Nanobody design review: molybdopterin synthase sulfur carrier subunit

The target is the bacterial molybdopterin synthase sulfur carrier subunit.

Target sequence: MATIFIPPSLQPLTDGVEKVELDVARVGDAVHSLEQQFPGIANRLCDGDQLAAGLQVSVDGSVRSMGLLSPLGTDSEVHFLPAIGGG

Starting nanobody, numbered sequentially along the chain: QWQLVESGGGLVQAGGSLRLSCTASGFTFSDFIMGWYRQTAGNEREWVAAITRRGVPNYADSVKGRFTISRDNAKNTVYLQMNSLKPEDTAVYYCAATLIDMERGTIKERYWGQGTPVTVSS

Backbone model:
Amino acid sequence: MATIFIPPSLQPLTDGVEKVELDVARVGDAVHSLEQQFPGIANRLCDGDQLAAGLQVSVDGSVRSMGLLSPLGTDSEVHFLPAIGGG
Amino acid sequence: QWQLVESGGGLVQAGGSLRLSCTASGFTFSDFIMGWYRQTAGNEREWVAAITRRGVPNYADSVKGRFTISRDNAKNTVYLQMNSLKPEDTAVYYCAATLIDMERGTIKERYWGQGTPVTVSS
């Protein structure tokens, strides 16, 4: 089971749920599963088949350049973080 | 025995409005996230709008600005006000009730209504 941490700015959409345990193989599968529980959350996390502009994903403490394609292991912890902008 | 009963569907011309209602019984309505989904023949059910237990609404991009979801916990009823309707809004509309396991963040219960058909003519 991977643990998906809900960004504080999105917790109004999850009725205050801070984390979700999911049995999924990739970050994109996690977003799809979250959407079934909390409709509309995928539109905040994604733009089409990519992460939303200004977001990055961390898996087990490492930011992953593969984004939604990033694989998840048993007990993976996933965070969605603001991307560090230029400048 | 739980029930979700949709009403308010029908035939309307493009640009028109309809108000859908979904009345619940047999469970604690105020504990559920309520939502509207729609389905055309041969396609998967598509999410339209949802409203949290605390009344925070959210909408699919295709209906944002045209549809408004609301709930009245005293009447065990969720509503969908549909304005500026387009032919592509034609579908069977389903009410859904979702109970989240707050410890795990996963679905504990999910109930579906029977659906109410909406046809938008051009």

All structures and binding effects here are computed predictions that only experiments could confirm.

1. Should the binder take the mutation R110Y, its recognition of the target is predicted to deteriorate sharply. Arg110, in CDR3, only grazes target Gln36, yet with tyrosine there the complex has no reliable modelled arrangement. So slight a contact does not explain the loss. The starting design remains the baseline.

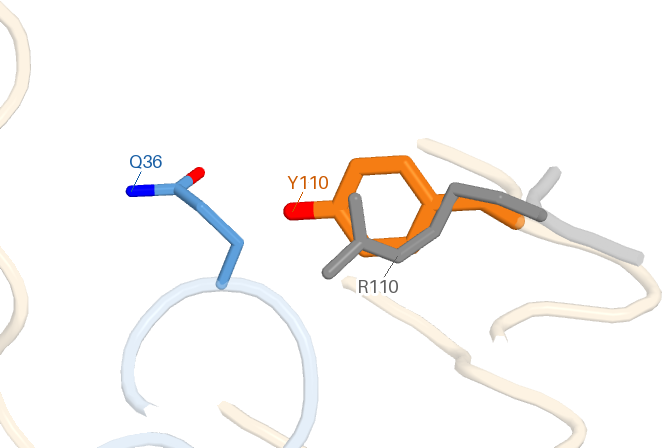
R110Y beside target Gln36, with the old side chain in gray, the new one in orange and the target in blue. Each close-up shows one of several predicted models, with close polar atoms joined by dashes; the text counts only contacts that most of the models share.

2. This step pairs N58D in CDR2 with G105P in CDR3, and predicted binding worsens greatly. Binder Asn58 rests against target Leu13 and hydrogen-bonds to the backbone of Pro39, while binder Gly105 skims the target around Val17, Val20 and Gln37. The mutant cannot be placed with confidence. The new charge or the rigid proline could be responsible, and neither is kept.

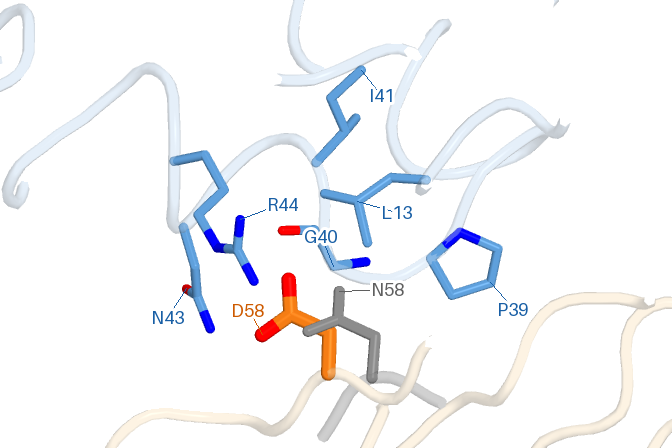
N58D among target Leu13, Pro39, Gly40 and their neighbours.

3. Against the baseline, I33M likely wins on predicted binding by a wide margin. Both isoleucine and methionine at this CDR1 position lie against target Phe38, so the contacts alone do not explain the gain. A longer, unbranched side chain may adapt better to the aromatic ring. I33M enters the baseline.

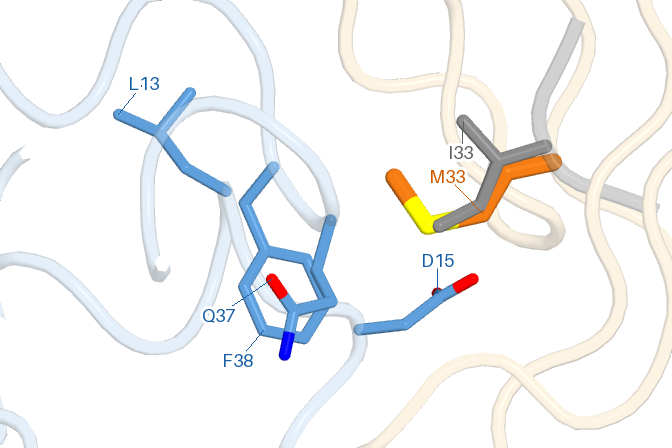
I33M with target Leu13, Asp15, Gln37 and Phe38.

4. For R104H with I107T, both in CDR3, predicted affinity is down. Binder His104 keeps the backbone-to-backbone hydrogen bond with target Glu21 and adds packing there. Binder Thr107 trades packing against target Gln37 for hydrogen bonds, while binder Gly105 loses its backbone bond to that glutamine. The polar contacts may be a poor exchange, but the two mutations cannot be judged separately. Both are dropped.

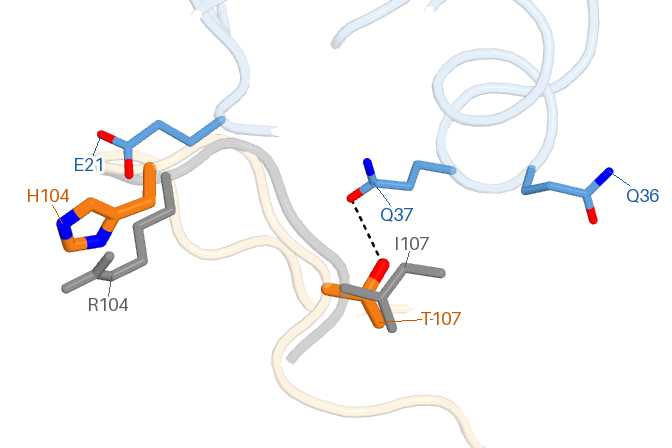
R104H and I107T with target Glu21, Gln36 and Gln37.

5. Should I100Y be made in CDR3, recognition is expected to deteriorate severely. Like isoleucine, tyrosine sits against target Gln37 and Phe38, and it adds a hydrogen bond to the Gln37 backbone. Binder Arg53 and Ile107 also gain hydrogen bonds. However, the binder loses Met33's packing against target Phe38, Arg54's salt bridge to target Asp15 and Arg110's bond to the backbone of target Gln36. The larger ring may unsettle its neighbours, and Ile100 stays.

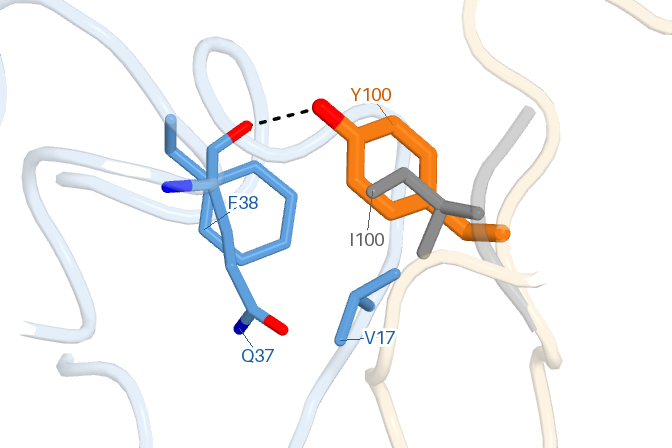
I100Y with target Val17, Gln37 and Phe38.

6. The mutation examined here is M102L, in CDR3: predicted binding worsens. Methionine lies against target Val17, which leucine hardly reaches. The shorter, branched side chain seems to give up a contact and supply nothing in exchange. The baseline is unchanged.

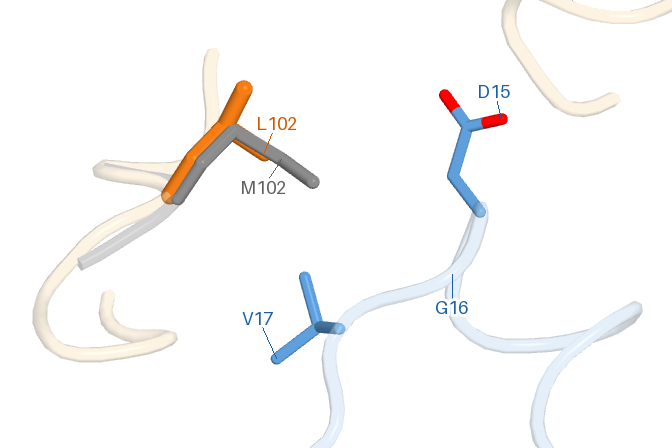
M102L beside target Asp15, Gly16 and Val17.

7. Against the baseline, I100K likely loses heavily on predicted binding. Binder Ile100 nestles against target Gln37 and Phe38, whereas the lysine variant has no dependable placement. A charge is probably costly at this packed site. Taken with step 5, this suggests a preference for a moderately sized aliphatic residue, and Ile100 is retained.

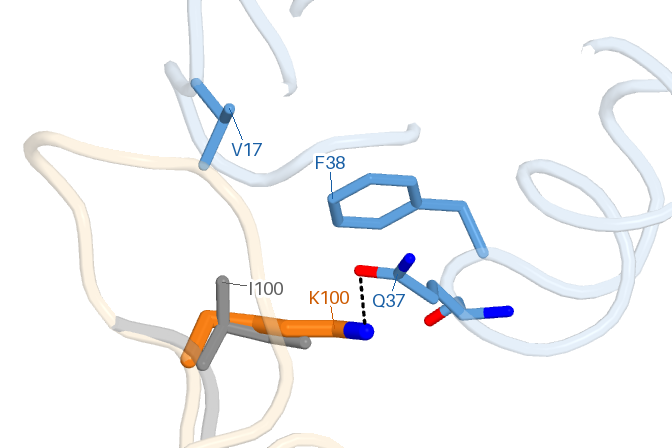
I100K with target Val17, Gln37 and Phe38.

8. For M102I, computed affinity is down. Like leucine, isoleucine only brushes target Val17, and binder Arg54 also loses its salt bridge to target Asp15. Both branched replacements preserve hydrophobic character, which suggests that reach is what they lack. The mutation is not kept.

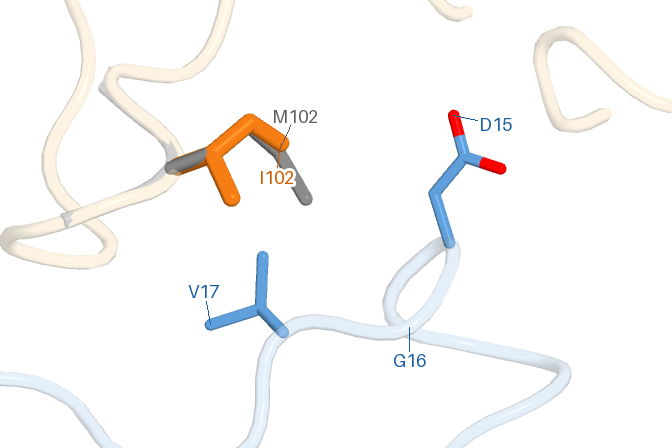
M102I beside target Asp15, Gly16 and Val17.

9. Should T52Y be made in CDR2, modelled recognition deteriorates greatly. Tyrosine keeps threonine's contacts with target Leu13 and Asp15 and adds a hydrogen bond to the Leu13 backbone. Meanwhile, binder Met33 no longer packs against target Phe38, nor binder Val56 against target Pro12. The extra bulk appears to cost more than the bond returns, and Thr52 stays.

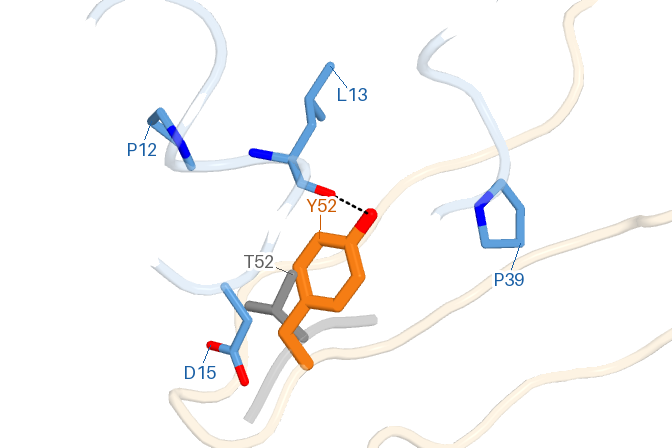
T52Y with target Pro12, Leu13, Asp15 and Pro39.

10. This step concerns R53N, in CDR2: predicted binding becomes much weaker. Binder Arg53 lies along target Asp15 and forms a salt bridge with it. Asparagine loses both interactions, although it keeps the backbone hydrogen bond and adds one from its side chain. Binder Ile107 also gains a backbone bond to target Gln37. Neutral hydrogen bonds apparently cannot replace this charge pair, and Arg53 is retained.

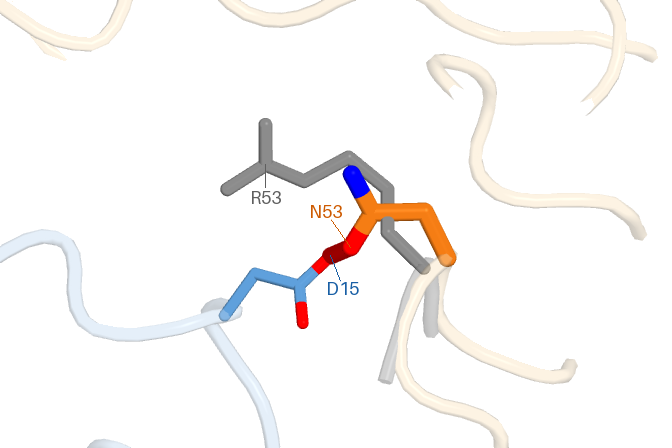
R53N beside target Asp15.

11. Against the baseline, G105R is predicted to lose badly on binding. Binder Gly105 hydrogen-bonds through its backbone to target Gln37, and with arginine no trustworthy complex emerges. The loop may need glycine's small size or backbone freedom. That would also fit step 2, though it does not clear N58D. Gly105 stays.

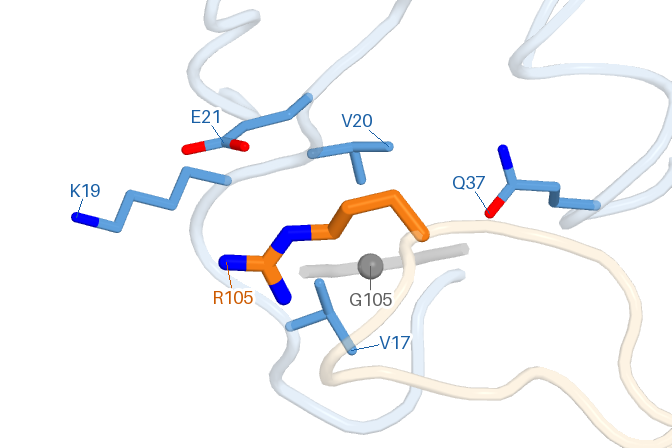
G105R with target Val17, Lys19, Val20, Glu21 and Gln37.

12. For T52R, predicted affinity is down. Arginine behaves much as tyrosine does here, holding the contacts with target Leu13 and Asp15 and bonding to the Leu13 backbone. Again binder Met33 loses its packing against target Phe38. The repetition suggests that large residues at binder position 52 disturb the fit of CDR1. The baseline stands.

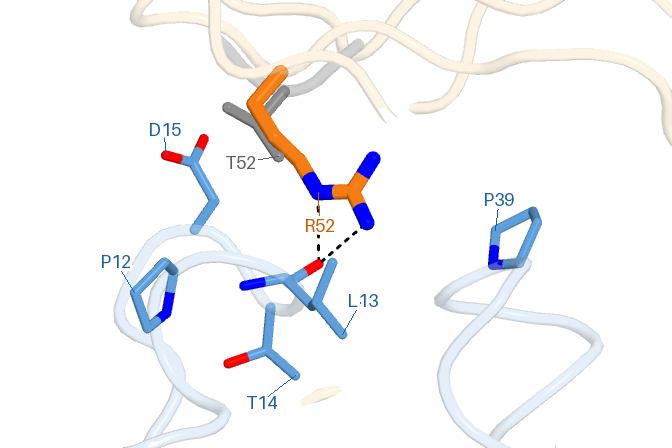
T52R with target Pro12, Leu13, Thr14, Asp15 and Pro39.

13. Should M102R be made, recognition is predicted to improve. Arginine gives up methionine's packing against target Val17 for a salt bridge with target Asp15 and a hydrogen bond to its backbone. The binder also loses the Arg54 salt bridge and the backbone bonds from Arg53 to target Asp15 and from Gly105 to target Gln37. Unlike leucine or isoleucine, arginine seems to have the length and charge to find a more valuable partner. M102R joins I33M in the baseline.

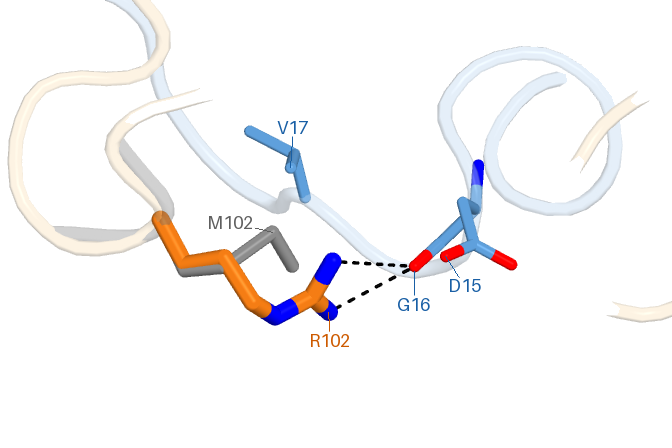
M102R beside target Asp15, Gly16 and Val17.

14. The mutation considered here is R54N, in CDR2: predicted binding roughly holds. In this baseline, binder Arg54 makes only glancing contact with target Asp15, and asparagine does the same. The position appears to contribute little now that binder Arg53 and Arg102 engage the aspartate. The mutation is not adopted.

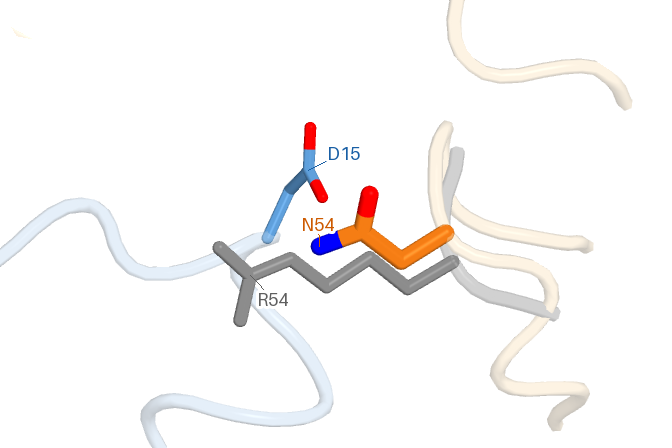
R54N beside target Asp15.

15. Against the baseline, R102Y likely loses a great deal of predicted binding. Tyrosine hydrogen-bonds to target Asp15 and rests against both it and Val17, but arginine's salt bridge and its bond to the Asp15 backbone are gone. Recovering the Val17 contact does not compensate, which points to charge as arginine's advantage. Binder Arg102 stays.

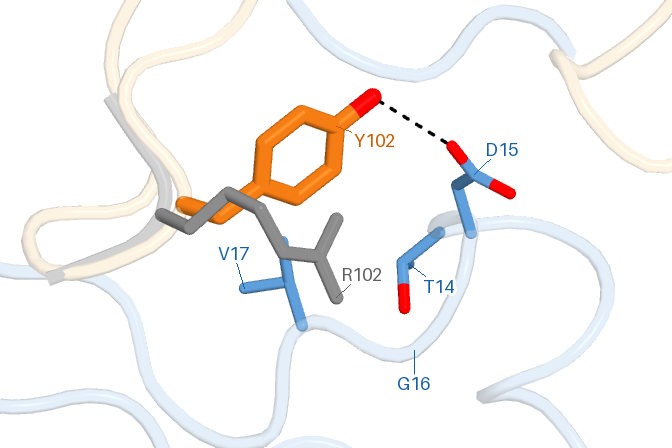
R102Y with target Thr14, Asp15, Gly16 and Val17.

16. For R53N combined with the CDR3 mutation T106Q, computed affinity is sharply down. Binder Asn53 still touches target Asp15 but cannot form the salt bridge. Binder Thr106 scarcely meets target Glu21 and Gln37, whereas glutamine bonds to the Glu21 backbone, and binder Arg54 gains packing against target Asp15. Step 10 makes R53N the likelier cause, leaving the effect of T106Q alone unknown. Neither is kept.

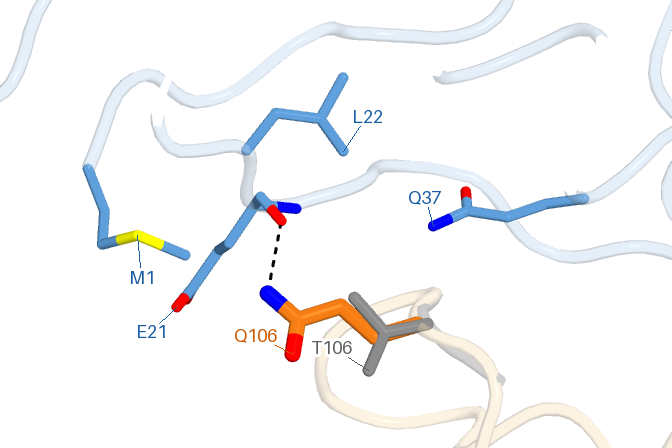
T106Q with target Met1, Glu21, Leu22 and Gln37.

17. Should R54S and V56Y be made together in CDR2, recognition is expected to improve. Binder position 54 remains at the fringe of target Asp15. Binder Val56 packs against target Pro12, while tyrosine covers both Pro12 and Leu13. The broader nonpolar contact is a plausible source of the gain, although neither mutation is tested alone. Both enter the baseline.

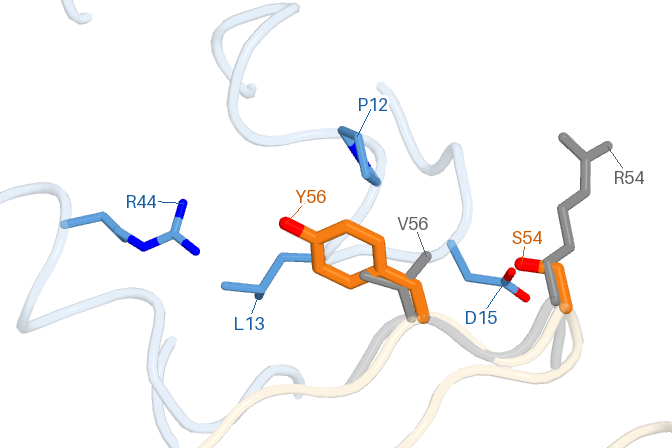
V56Y and R54S with target Pro12, Leu13, Asp15 and Arg44.

18. This step combines S54R with N58V, and predicted binding stays about level. The restored binder Arg54 hardly engages target Asp15. Binder Val58 keeps the contact with target Leu13 but lacks asparagine's hydrogen bond to the backbone of target Pro39. That bond may be dispensable, unless the two mutations offset each other. The baseline is unchanged.

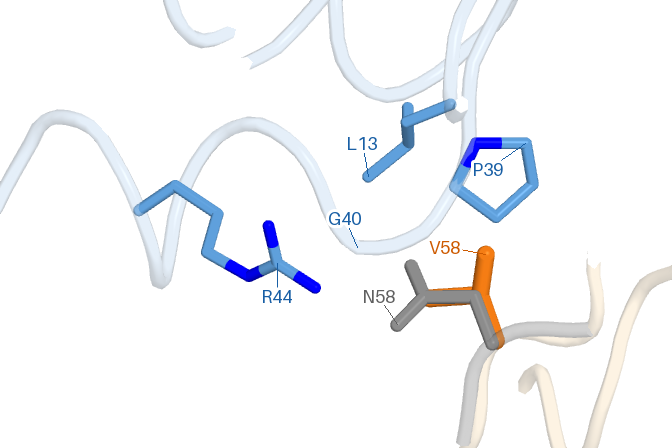
N58V with target Leu13, Pro39, Gly40 and Arg44.

The best design is the one from step 17, carrying I33M, R54S, V56Y and M102R. It is predicted to bind far better than the starting nanobody, and its interface is modelled with confidence.

Final sequence: QWQLVESGGGLVQAGGSLRLSCTASGFTFSDFMMGWYRQTAGNEREWVAAITRSGYPNYADSVKGRFTISRDNAKNTVYLQMNSLKPEDTAVYYCAATLIDRERGTIKERYWGQGTPVTVSS

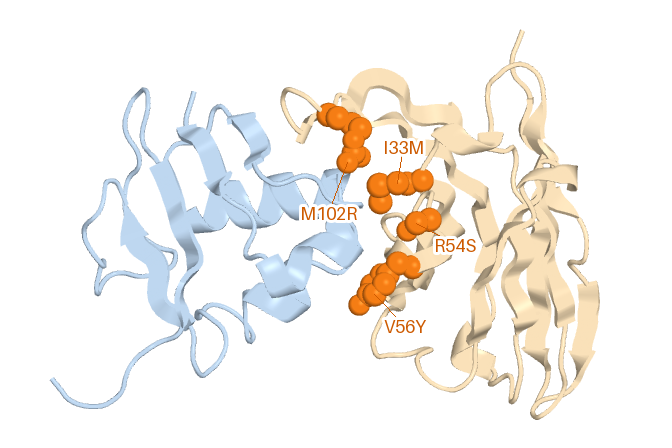
The whole final complex, with the target in pale blue, the binder in pale orange and the side chains that differ from the start as orange spheres.

The predictions favor a binder that meets target Asp15 with long, positively charged side chains and target Phe38 with nonpolar ones. On the binder, Arg53 and Arg102 supply the salt bridges, while flexible Met33 and aliphatic Ile100 cover the ring. Binder Tyr56, introduced alongside Ser54, spreads an aromatic face over target Pro12 and Leu13, and framework Trp47, never varied, lies against target Pro39 and Gly40. In CDR3, Arg104 pairs backbone to backbone with target Glu21, Ile107 rests against target Gln37, and Arg110 bonds to the backbone of target Gln36. Binder position 54, and possibly 58, appears to allow some latitude.

Within the binder, the predictions argue against removing the charge at 53 or 102, enlarging Thr52, putting a ring or a charge at 100, replacing Gly105, or placing tyrosine at 110. They also favor preserving packing and the two salt bridges over adding hydrogen bonds, since variants that make that trade are repeatedly predicted to bind less well.